# Nanobody replacements against a Phycisphaerae cytoplasmic protein

Our target is a cytoplasmic protein from Phycisphaerae bacterium, possibly just one domain of it.

Target sequence: MSDSEQPKLELEYPCQWEYRVIGGDEAAMRAAIEEVMEGRSHEVMAGGASAGGKWLTLIVTLEVVDEEERLALYEGLRNHEAIKIVL

Starting nanobody, numbered sequentially along the chain: EVQLVESGGGLVQPGGSLRLSCAASGSISRIGDMAWYRQAPGKGRELVAGINSDGFTVYADSVKGRFTISRDNAKNTLYLQMNSLRPEDTAVYYCAFLIVLASDGNTFTYWGQGTLVTVSS

Predicted complex (target, then binder):
Amino acid sequence: MSDSEQPKLELEYPCQWEYRVIGGDEAAMRAAIEEVMEGRSHEVMAGGASAGGKWLTLIVTLEVVDEEERLALYEGLRNHEAIKIVL
Amino acid sequence: EVQLVESGGGLVQPGGSLRLSCAASGSISRIGDMAWYRQAPGKGRELVAGINSDGFTVYADSVKGRFTISRDNAKNTLYLQMNSLRPEDTAVYYCAFLIVLASDGNTFTYWGQGTLVTVSS
Repeated sequence: MSDSEQPKLELEYPCQWEYRVIGGDEAAMRAAIEEVMEGRSHEVMAGGASAGGKWLTLIVTLEVVDEEERLALYEGLRNHEAIKIVL
Repeated sequence: EVQLVESGGGLVQPGGSLRLSCAASGSISRIGDMAWYRQAPGKGRELVAGINSDGFTVYADSVKGRFTISRDNAKNTLYLQMNSLRPEDTAVYYCAFLIVLASDGNTFTYWGQGTLVTVSS
């Protein structure tokens, strides 16, 4: 499932979803992700070649069970001070 | 239905300037955070600059002081002013927007198709 082609269309849950988070402190960002995920199974990957940069992207991937969860996780990530931008 | 279209890329000499634009169209309630990424041949996609809904900006160290990100919320448009361009800035540049759809309030990240910037000596 990827969403961009079937716009605003019904996602079929459960589904895999990803968030891109941008911040300035990788350790703090990883801690923030763990806090927001509340024990949910997830993967975190580096978002490309960020050679020596102050600002970095982490990609968080997990299975979300419904729209309420997907939007709640987005809000949790965006509200954490270690995370400056969520995509 | 929602589309992001980048423009402003092209061929430029080292030291030159370009201004990239990314405009969103479609049934949009609001736009959240935005960013520019780039991908050079044989490399992964990397963050260039980002701007959140409050106007906070971030820049990759490699472009800081040379590039400026800005947004015009009335036009649903993101900009990247690129000054003092170098051959290593050569890449396809992509915009990404977090968009809340007008139809049902769902929130998705959309990507543009990319615009090529070539800085040749």

Every structure and affinity we discuss is computed, and none has been measured.

## Y59L

We begin in the binder's CDR2 with Y59L, and predicted affinity is lower. Tyr59 only grazes the target's Trp55, as does leucine. Nearby, however, the binder's Asn52 loses its hydrogen bond to the backbone of target Lys84, so the tyrosine may help hold CDR2 in shape. The starting design remains the parent, our best so far.

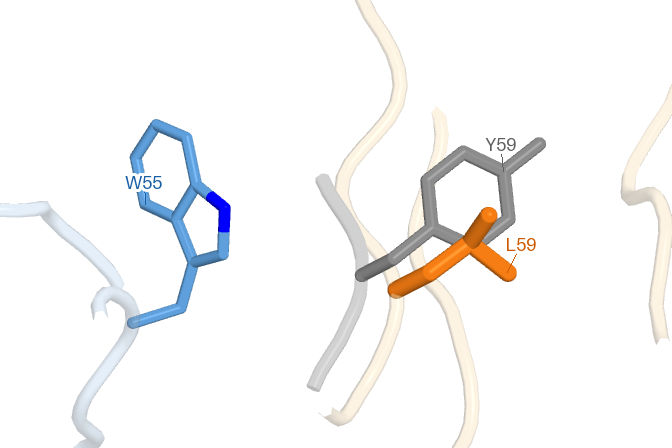
Y59L beside target Trp55, with the old side chain gray, the new one orange and target residues blue. Dashes in these pictures mark polar contacts in a single prediction; the discussion ignores those that don't recur across predictions.

## L101D and Y110N

Now take L101D and Y110N, both in CDR3. This variant has lower predicted affinity. Position 101 makes no lasting contact either way, while Asn110 gives up the tyrosine's light touch on target Pro7. Binder Asn106 also loses its hydrogen bond to target Glu67, and binder Phe108 leaves target Leu11. The smaller, polar side chains may unsettle the loop, though we cannot separate their effects.

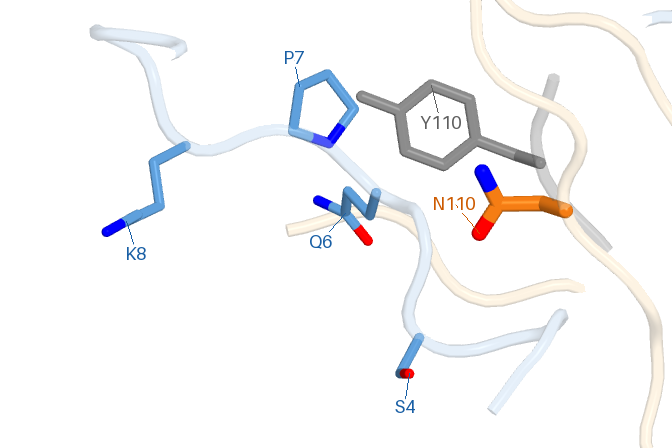
Y110N with target Ser4, Gln6, Pro7 and Lys8.

## N106H

With N106H, also in CDR3, predicted affinity falls. The parent's asparagine hydrogen bonds to Glu67 and Arg70 on a target helix. Histidine keeps the Glu67 interactions but loses Arg70. An amide can donate and accept hydrogen bonds at once, and the bulkier ring may not fit both partners.

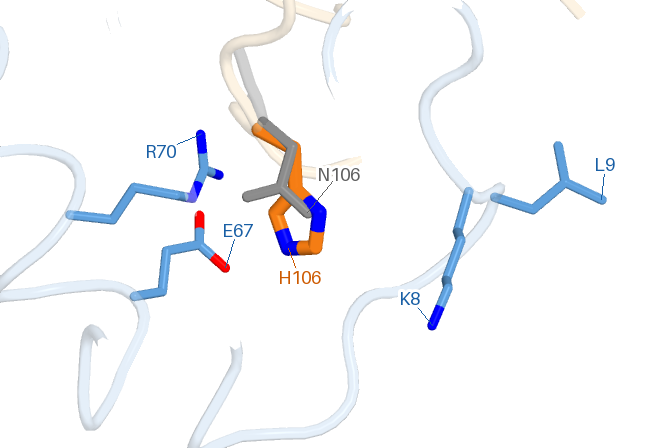
N106H with target Lys8, Leu9, Glu67 and Arg70.

## F108Y

F108Y adds a hydroxyl to a CDR3 ring, and predicted affinity is lower. Phe108 nestles against the target's Leu11 and Trp17, whereas tyrosine retains only Trp17. A polar tip probably suits this hydrophobic patch poorly.

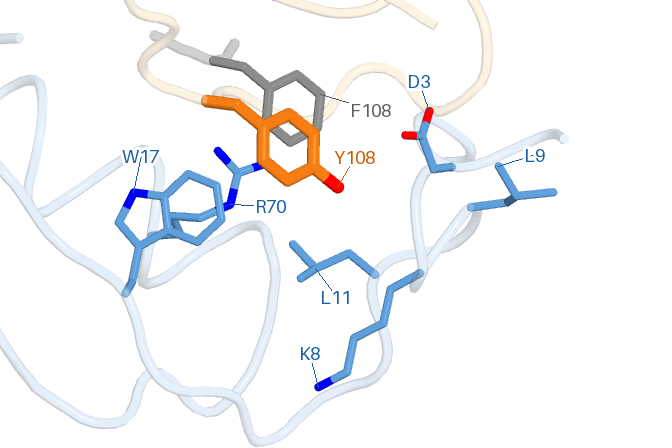
F108Y with target Leu9, Leu11, Trp17 and Arg70.

## F108W

What about F108W? Predicted affinity again comes out below the parent's. Tryptophan reaches both Leu11 and Trp17 on the target, but binder Asn106 loses its hydrogen bond to target Glu67. Fitting the larger ring may displace its neighbors. We keep phenylalanine.

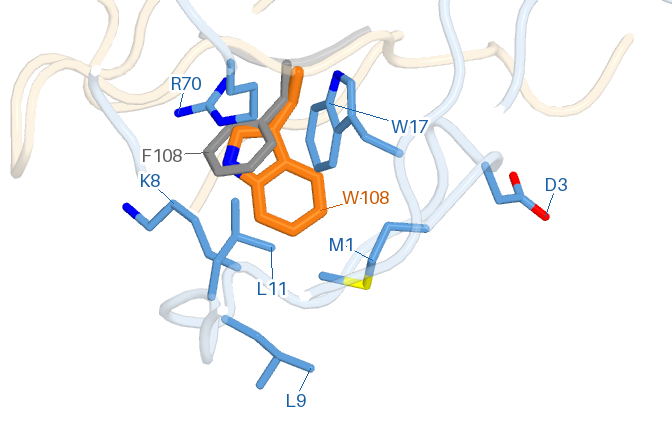
F108W with target Leu9, Leu11, Trp17 and Arg70.

## L101Y

L101Y, in CDR3, leaves predicted affinity about the same. Tyrosine meets target Leu9, where leucine had no regular partner. Meanwhile, target Arg78 loses its salt bridge with binder Asp33 and its hydrogen bond with binder Ser53, and binder Asp104 approaches the similarly charged target Glu67. Gains and losses plausibly cancel, and the parent stands.

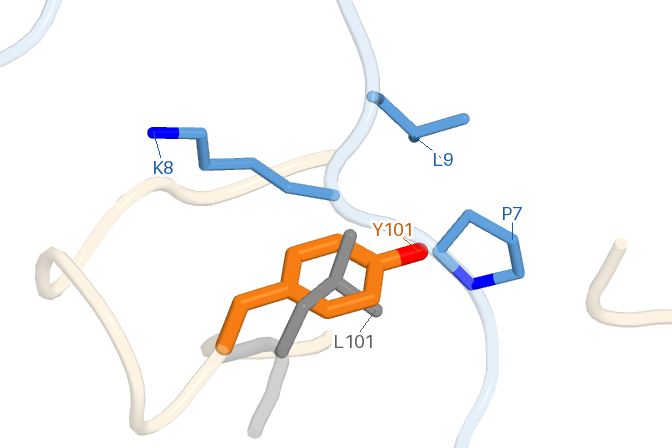
L101Y with target Pro7, Lys8 and Leu9.

## F56H and L98V

Next we pair F56H in CDR2 with L98V in CDR3, and predicted affinity is far lower. In the parent, Phe56 rests against target Trp55 and Lys84, and Leu98 against target Tyr74. Histidine is more polar and valine shorter, so either could weaken hydrophobic packing. The variant cannot be placed reliably on the target, leaving us no new contacts to inspect.

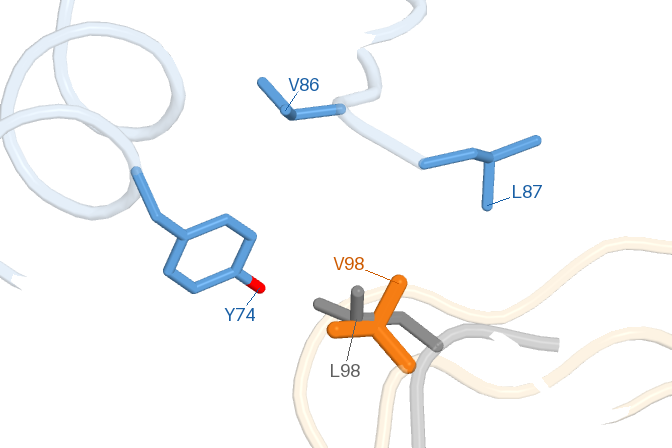
L98V with target Tyr74, Val86 and Leu87.

## A35Q, F56W and S103N

A35Q in CDR1, F56W in CDR2 and S103N in CDR3 together give much lower predicted affinity. The parent's Ala35 skims target Leu87, Ser103 skims target Lys8, and Phe56 lies against target Trp55 and Lys84. Every replacement adds bulk, so crowding is possible, but the modelled complex is too uncertain to show it.

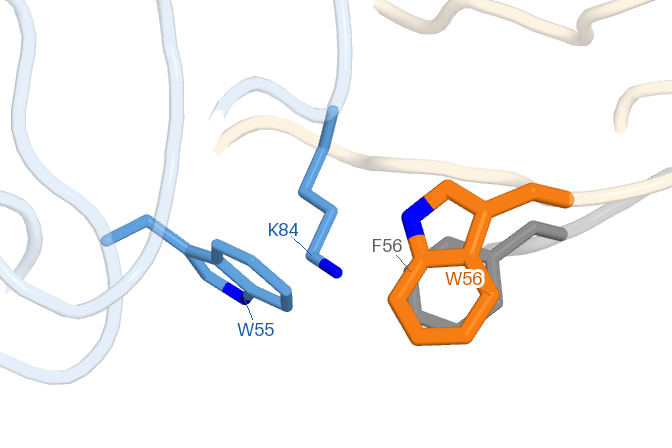
F56W with target Trp55 and Lys84.

## L101F and T107I

Combine L101F and T107I in CDR3, and predicted affinity is higher. Ile107 preserves the threonine's backbone hydrogen bond to target Arg70 and adds packing against target Leu71 and Tyr74. Isoleucine is branched like threonine but nonpolar, which suits that helical surface. Phe101, like leucine, has no consistent contact here, while the binder's framework Leu47 gains one with target Trp55.

The contacts point toward Ile107, but neither replacement is tested alone. Both pass into the new parent.

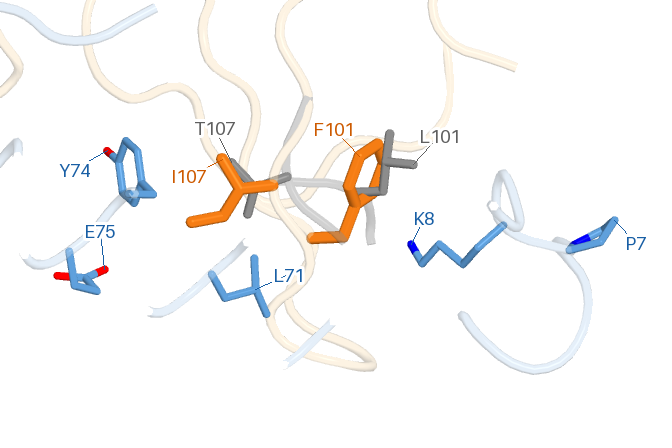
T107I and L101F with target Pro7, Lys8, Leu71, Tyr74 and Glu75.

## G32L

In CDR1, G32L raises predicted affinity. Glycine makes no sustained contact, whereas leucine leans on target Arg78, whose long hydrocarbon stem can accommodate a nonpolar neighbor. Farther away, binder Asp104 gains a salt bridge with target Lys8 and binder Glu1 meets target Pro7, although Leu47 leaves target Trp55. The benefit may therefore include a broader adjustment. This variant becomes the parent.

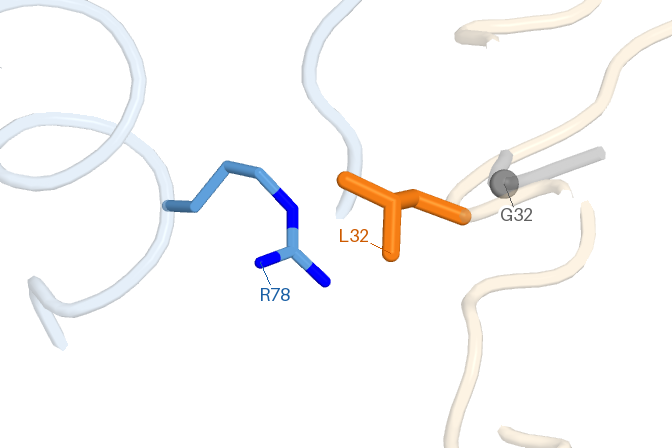
G32L beside target Arg78.

## S53D

Predicted affinity with S53D, in CDR2, is essentially unchanged. Serine's hydrogen bond to target Arg78 becomes a salt bridge, and binder Glu1 loses touch with target Pro7. The charges are complementary, but the cost of stripping water from aspartate may offset the attraction. The parent keeps serine.

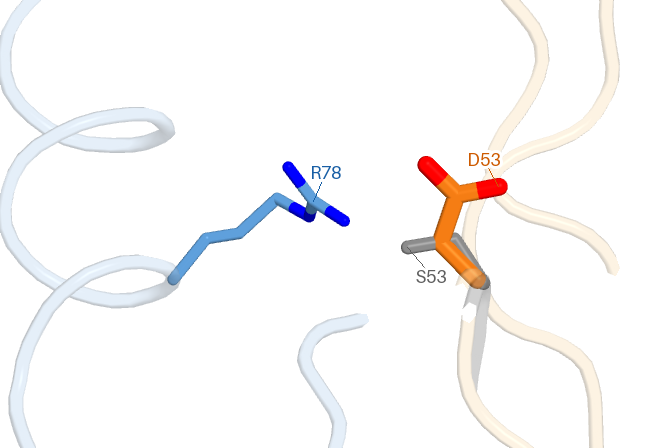
S53D beside target Arg78.

## D33W, F97I and N106Y

For D33W in CDR1, with F97I and N106Y in CDR3, predicted affinity drops sharply. The parent's Asp33 forms a salt bridge with target Arg78, contacts Ile85 and hydrogen bonds to the Val86 backbone. Asn106 bonds to target Glu67 and Arg70, while Phe97 only brushes target Leu87. Large rings probably disrupt the compact polar sites, but no dependable binding arrangement emerges, and we cannot single out a cause.

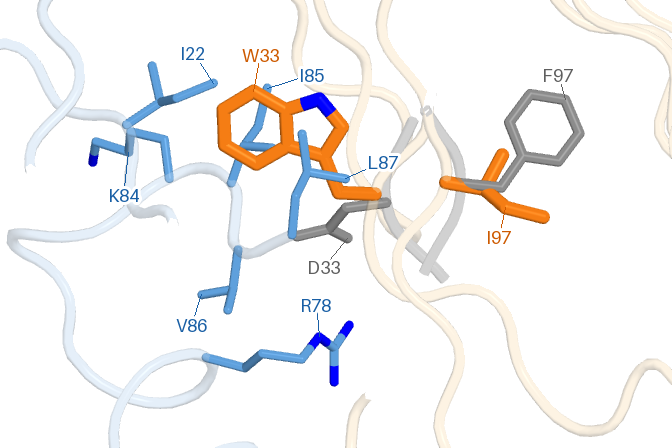
D33W and F97I, laid onto the parent's pose, with target Ile22, Arg78, Ile85, Val86 and Leu87.

## F101L and I107P

The CDR3 pair F101L and I107P has lower predicted affinity. In the current parent, Phe101 lies against target Lys8, whereas leucine only grazes Leu9. Proline retains isoleucine's contacts with target Arg70, Leu71 and Tyr74. Elsewhere, binder Asn106 gains packing with target Glu67, but the Asp104 salt bridge to target Lys8 disappears, as do Leu98's contact with target Leu87 and Glu1's with target Pro7. The missing ring, proline's rigidity or both could be shifting the loop.

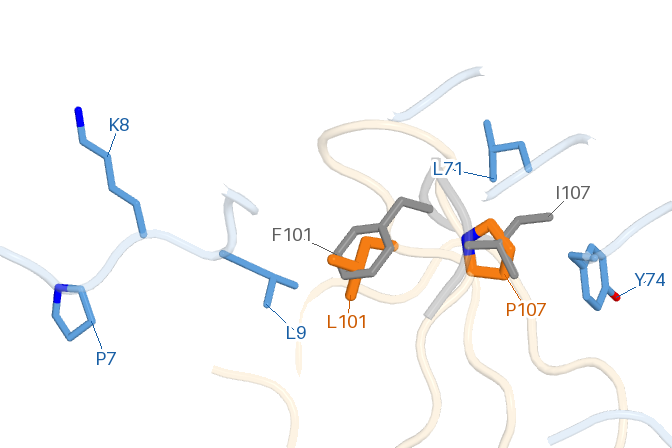
I107P and F101L with target Pro7, Lys8, Leu9, Leu71 and Tyr74.

## D33Y and S53G

Consider D33Y in CDR1 with S53G in CDR2. Predicted affinity is far lower. Both original side chains make polar contacts with target Arg78, and Asp33 also engages the strand at Ile85 and Val86. Tyrosine removes the negative charge, and glycine removes the hydroxyl. Losing these partners for Arg78 is a reasonable explanation, although the variant's position on the target is unresolved.

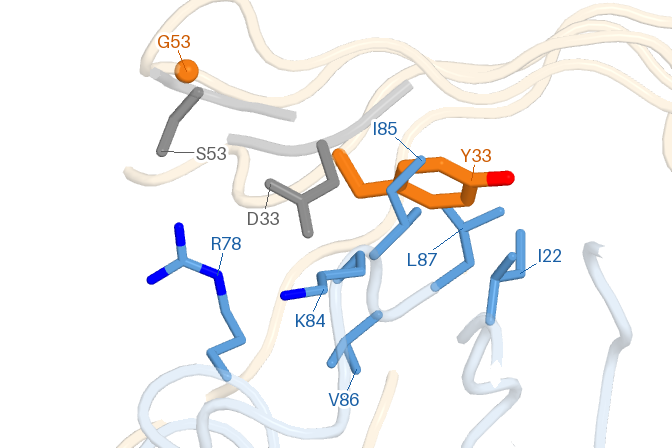
D33Y and S53G, laid onto the parent's pose, with target Arg78, Lys84, Ile85 and Val86.

## N106T

N106T, in CDR3, makes little difference to predicted affinity. Threonine hydrogen bonds to target Glu67 and Arg70 just as asparagine does, and the binder's framework Asp61 picks up a contact with target Gly53. A small hydroxyl-bearing side chain apparently serves as well as the amide. The parent is unchanged.

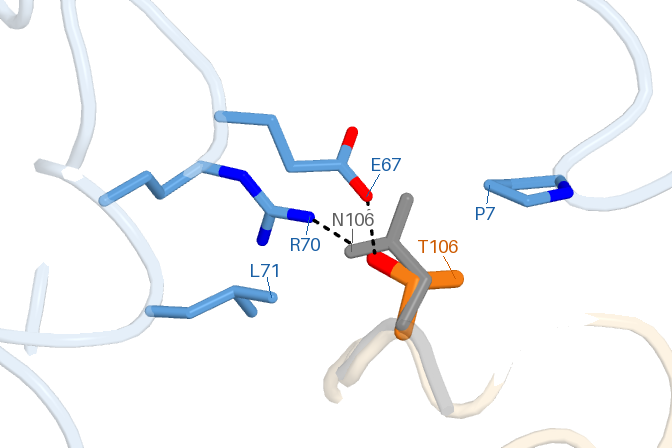
N106T with target Pro7, Glu67, Arg70 and Leu71.

## Y59F, F101Y and N106I

Y59F in CDR2 joins F101Y and N106I in CDR3, and predicted affinity is lower. Position 59 still skims target Trp55, and position 101 still meets target Lys8. Ile106 trades hydrogen bonds to target Glu67 and Arg70 for packing against Glu67 and Leu71. Binder Leu98 leaves target Leu87, while Asp104 moves away from the like charge of target Glu67. Depriving charged residues of a polar partner may be costly, but this variant does not isolate that effect.

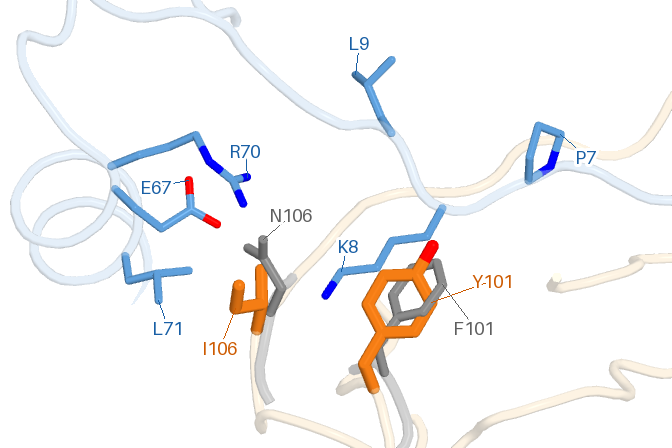
N106I and F101Y with target Lys8, Glu67, Arg70 and Leu71.

## I31V, S53D and N106T

When I31V in CDR1 accompanies S53D in CDR2 and N106T in CDR3, predicted affinity is higher. Asp53 turns a hydrogen bond with target Arg78 into a salt bridge, and Thr106 preserves the bonds to target Glu67 and Arg70. Neither residue at position 31 has a lasting target contact. Since S53D and N106T each change little alone, the gain may come from their combination or an indirect effect of valine; the contacts do not settle it. We keep all three.

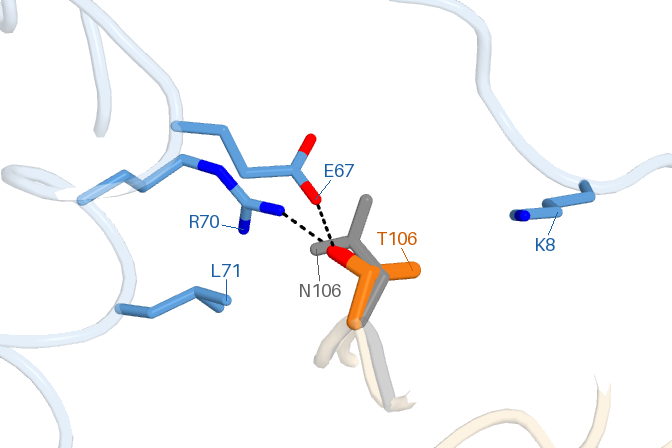
N106T with target Lys8, Glu67, Arg70 and Leu71.

## What this target wants from a binder

That last variant is the best overall, carrying I31V, G32L, S53D, L101F, N106T and T107I. Its predicted affinity is far higher than the starting design's, and its interface is modelled with confidence.

Final sequence: EVQLVESGGGLVQPGGSLRLSCAASGSISRVLDMAWYRQAPGKGRELVAGINDDGFTVYADSVKGRFTISRDNAKNTLYLQMNSLRPEDTAVYYCAFLIVFASDGTIFTYWGQGTLVTVSS

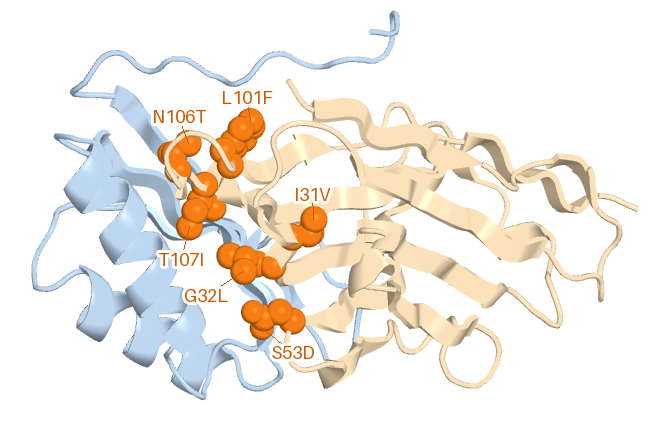
The final complex, with the target pale blue, the binder pale orange and side chains that differ from the start as orange spheres.

The predictions favor surrounding target Arg78 with complementary chemistry: aspartate at binder position 33, serine or aspartate at 53, and leucine at 32. Target Glu67 and Arg70 suit a compact hydrogen-bonding residue at 106, either asparagine or threonine.

They also favor well-fitted hydrophobic side chains. Binder Ile107 covers target Leu71 and Tyr74, Leu98 meets Tyr74 and Leu87, Phe108 sits against Leu11 and Trp17, and Phe56 lies along Trp55 and Lys84. Target Lys8 receives packing from Phe101 and an opposite charge from Asp104.

The replacements to avoid, by these predictions, are tyrosine or tryptophan at 108, histidine at 106 and leucine at 59. Aromatics at 33, isoleucine at 106 and changes at 56 or 98 also warrant caution, though that evidence comes only from combinations. Above all, the models favor adding hydrophobic contact while keeping the existing polar partners in place.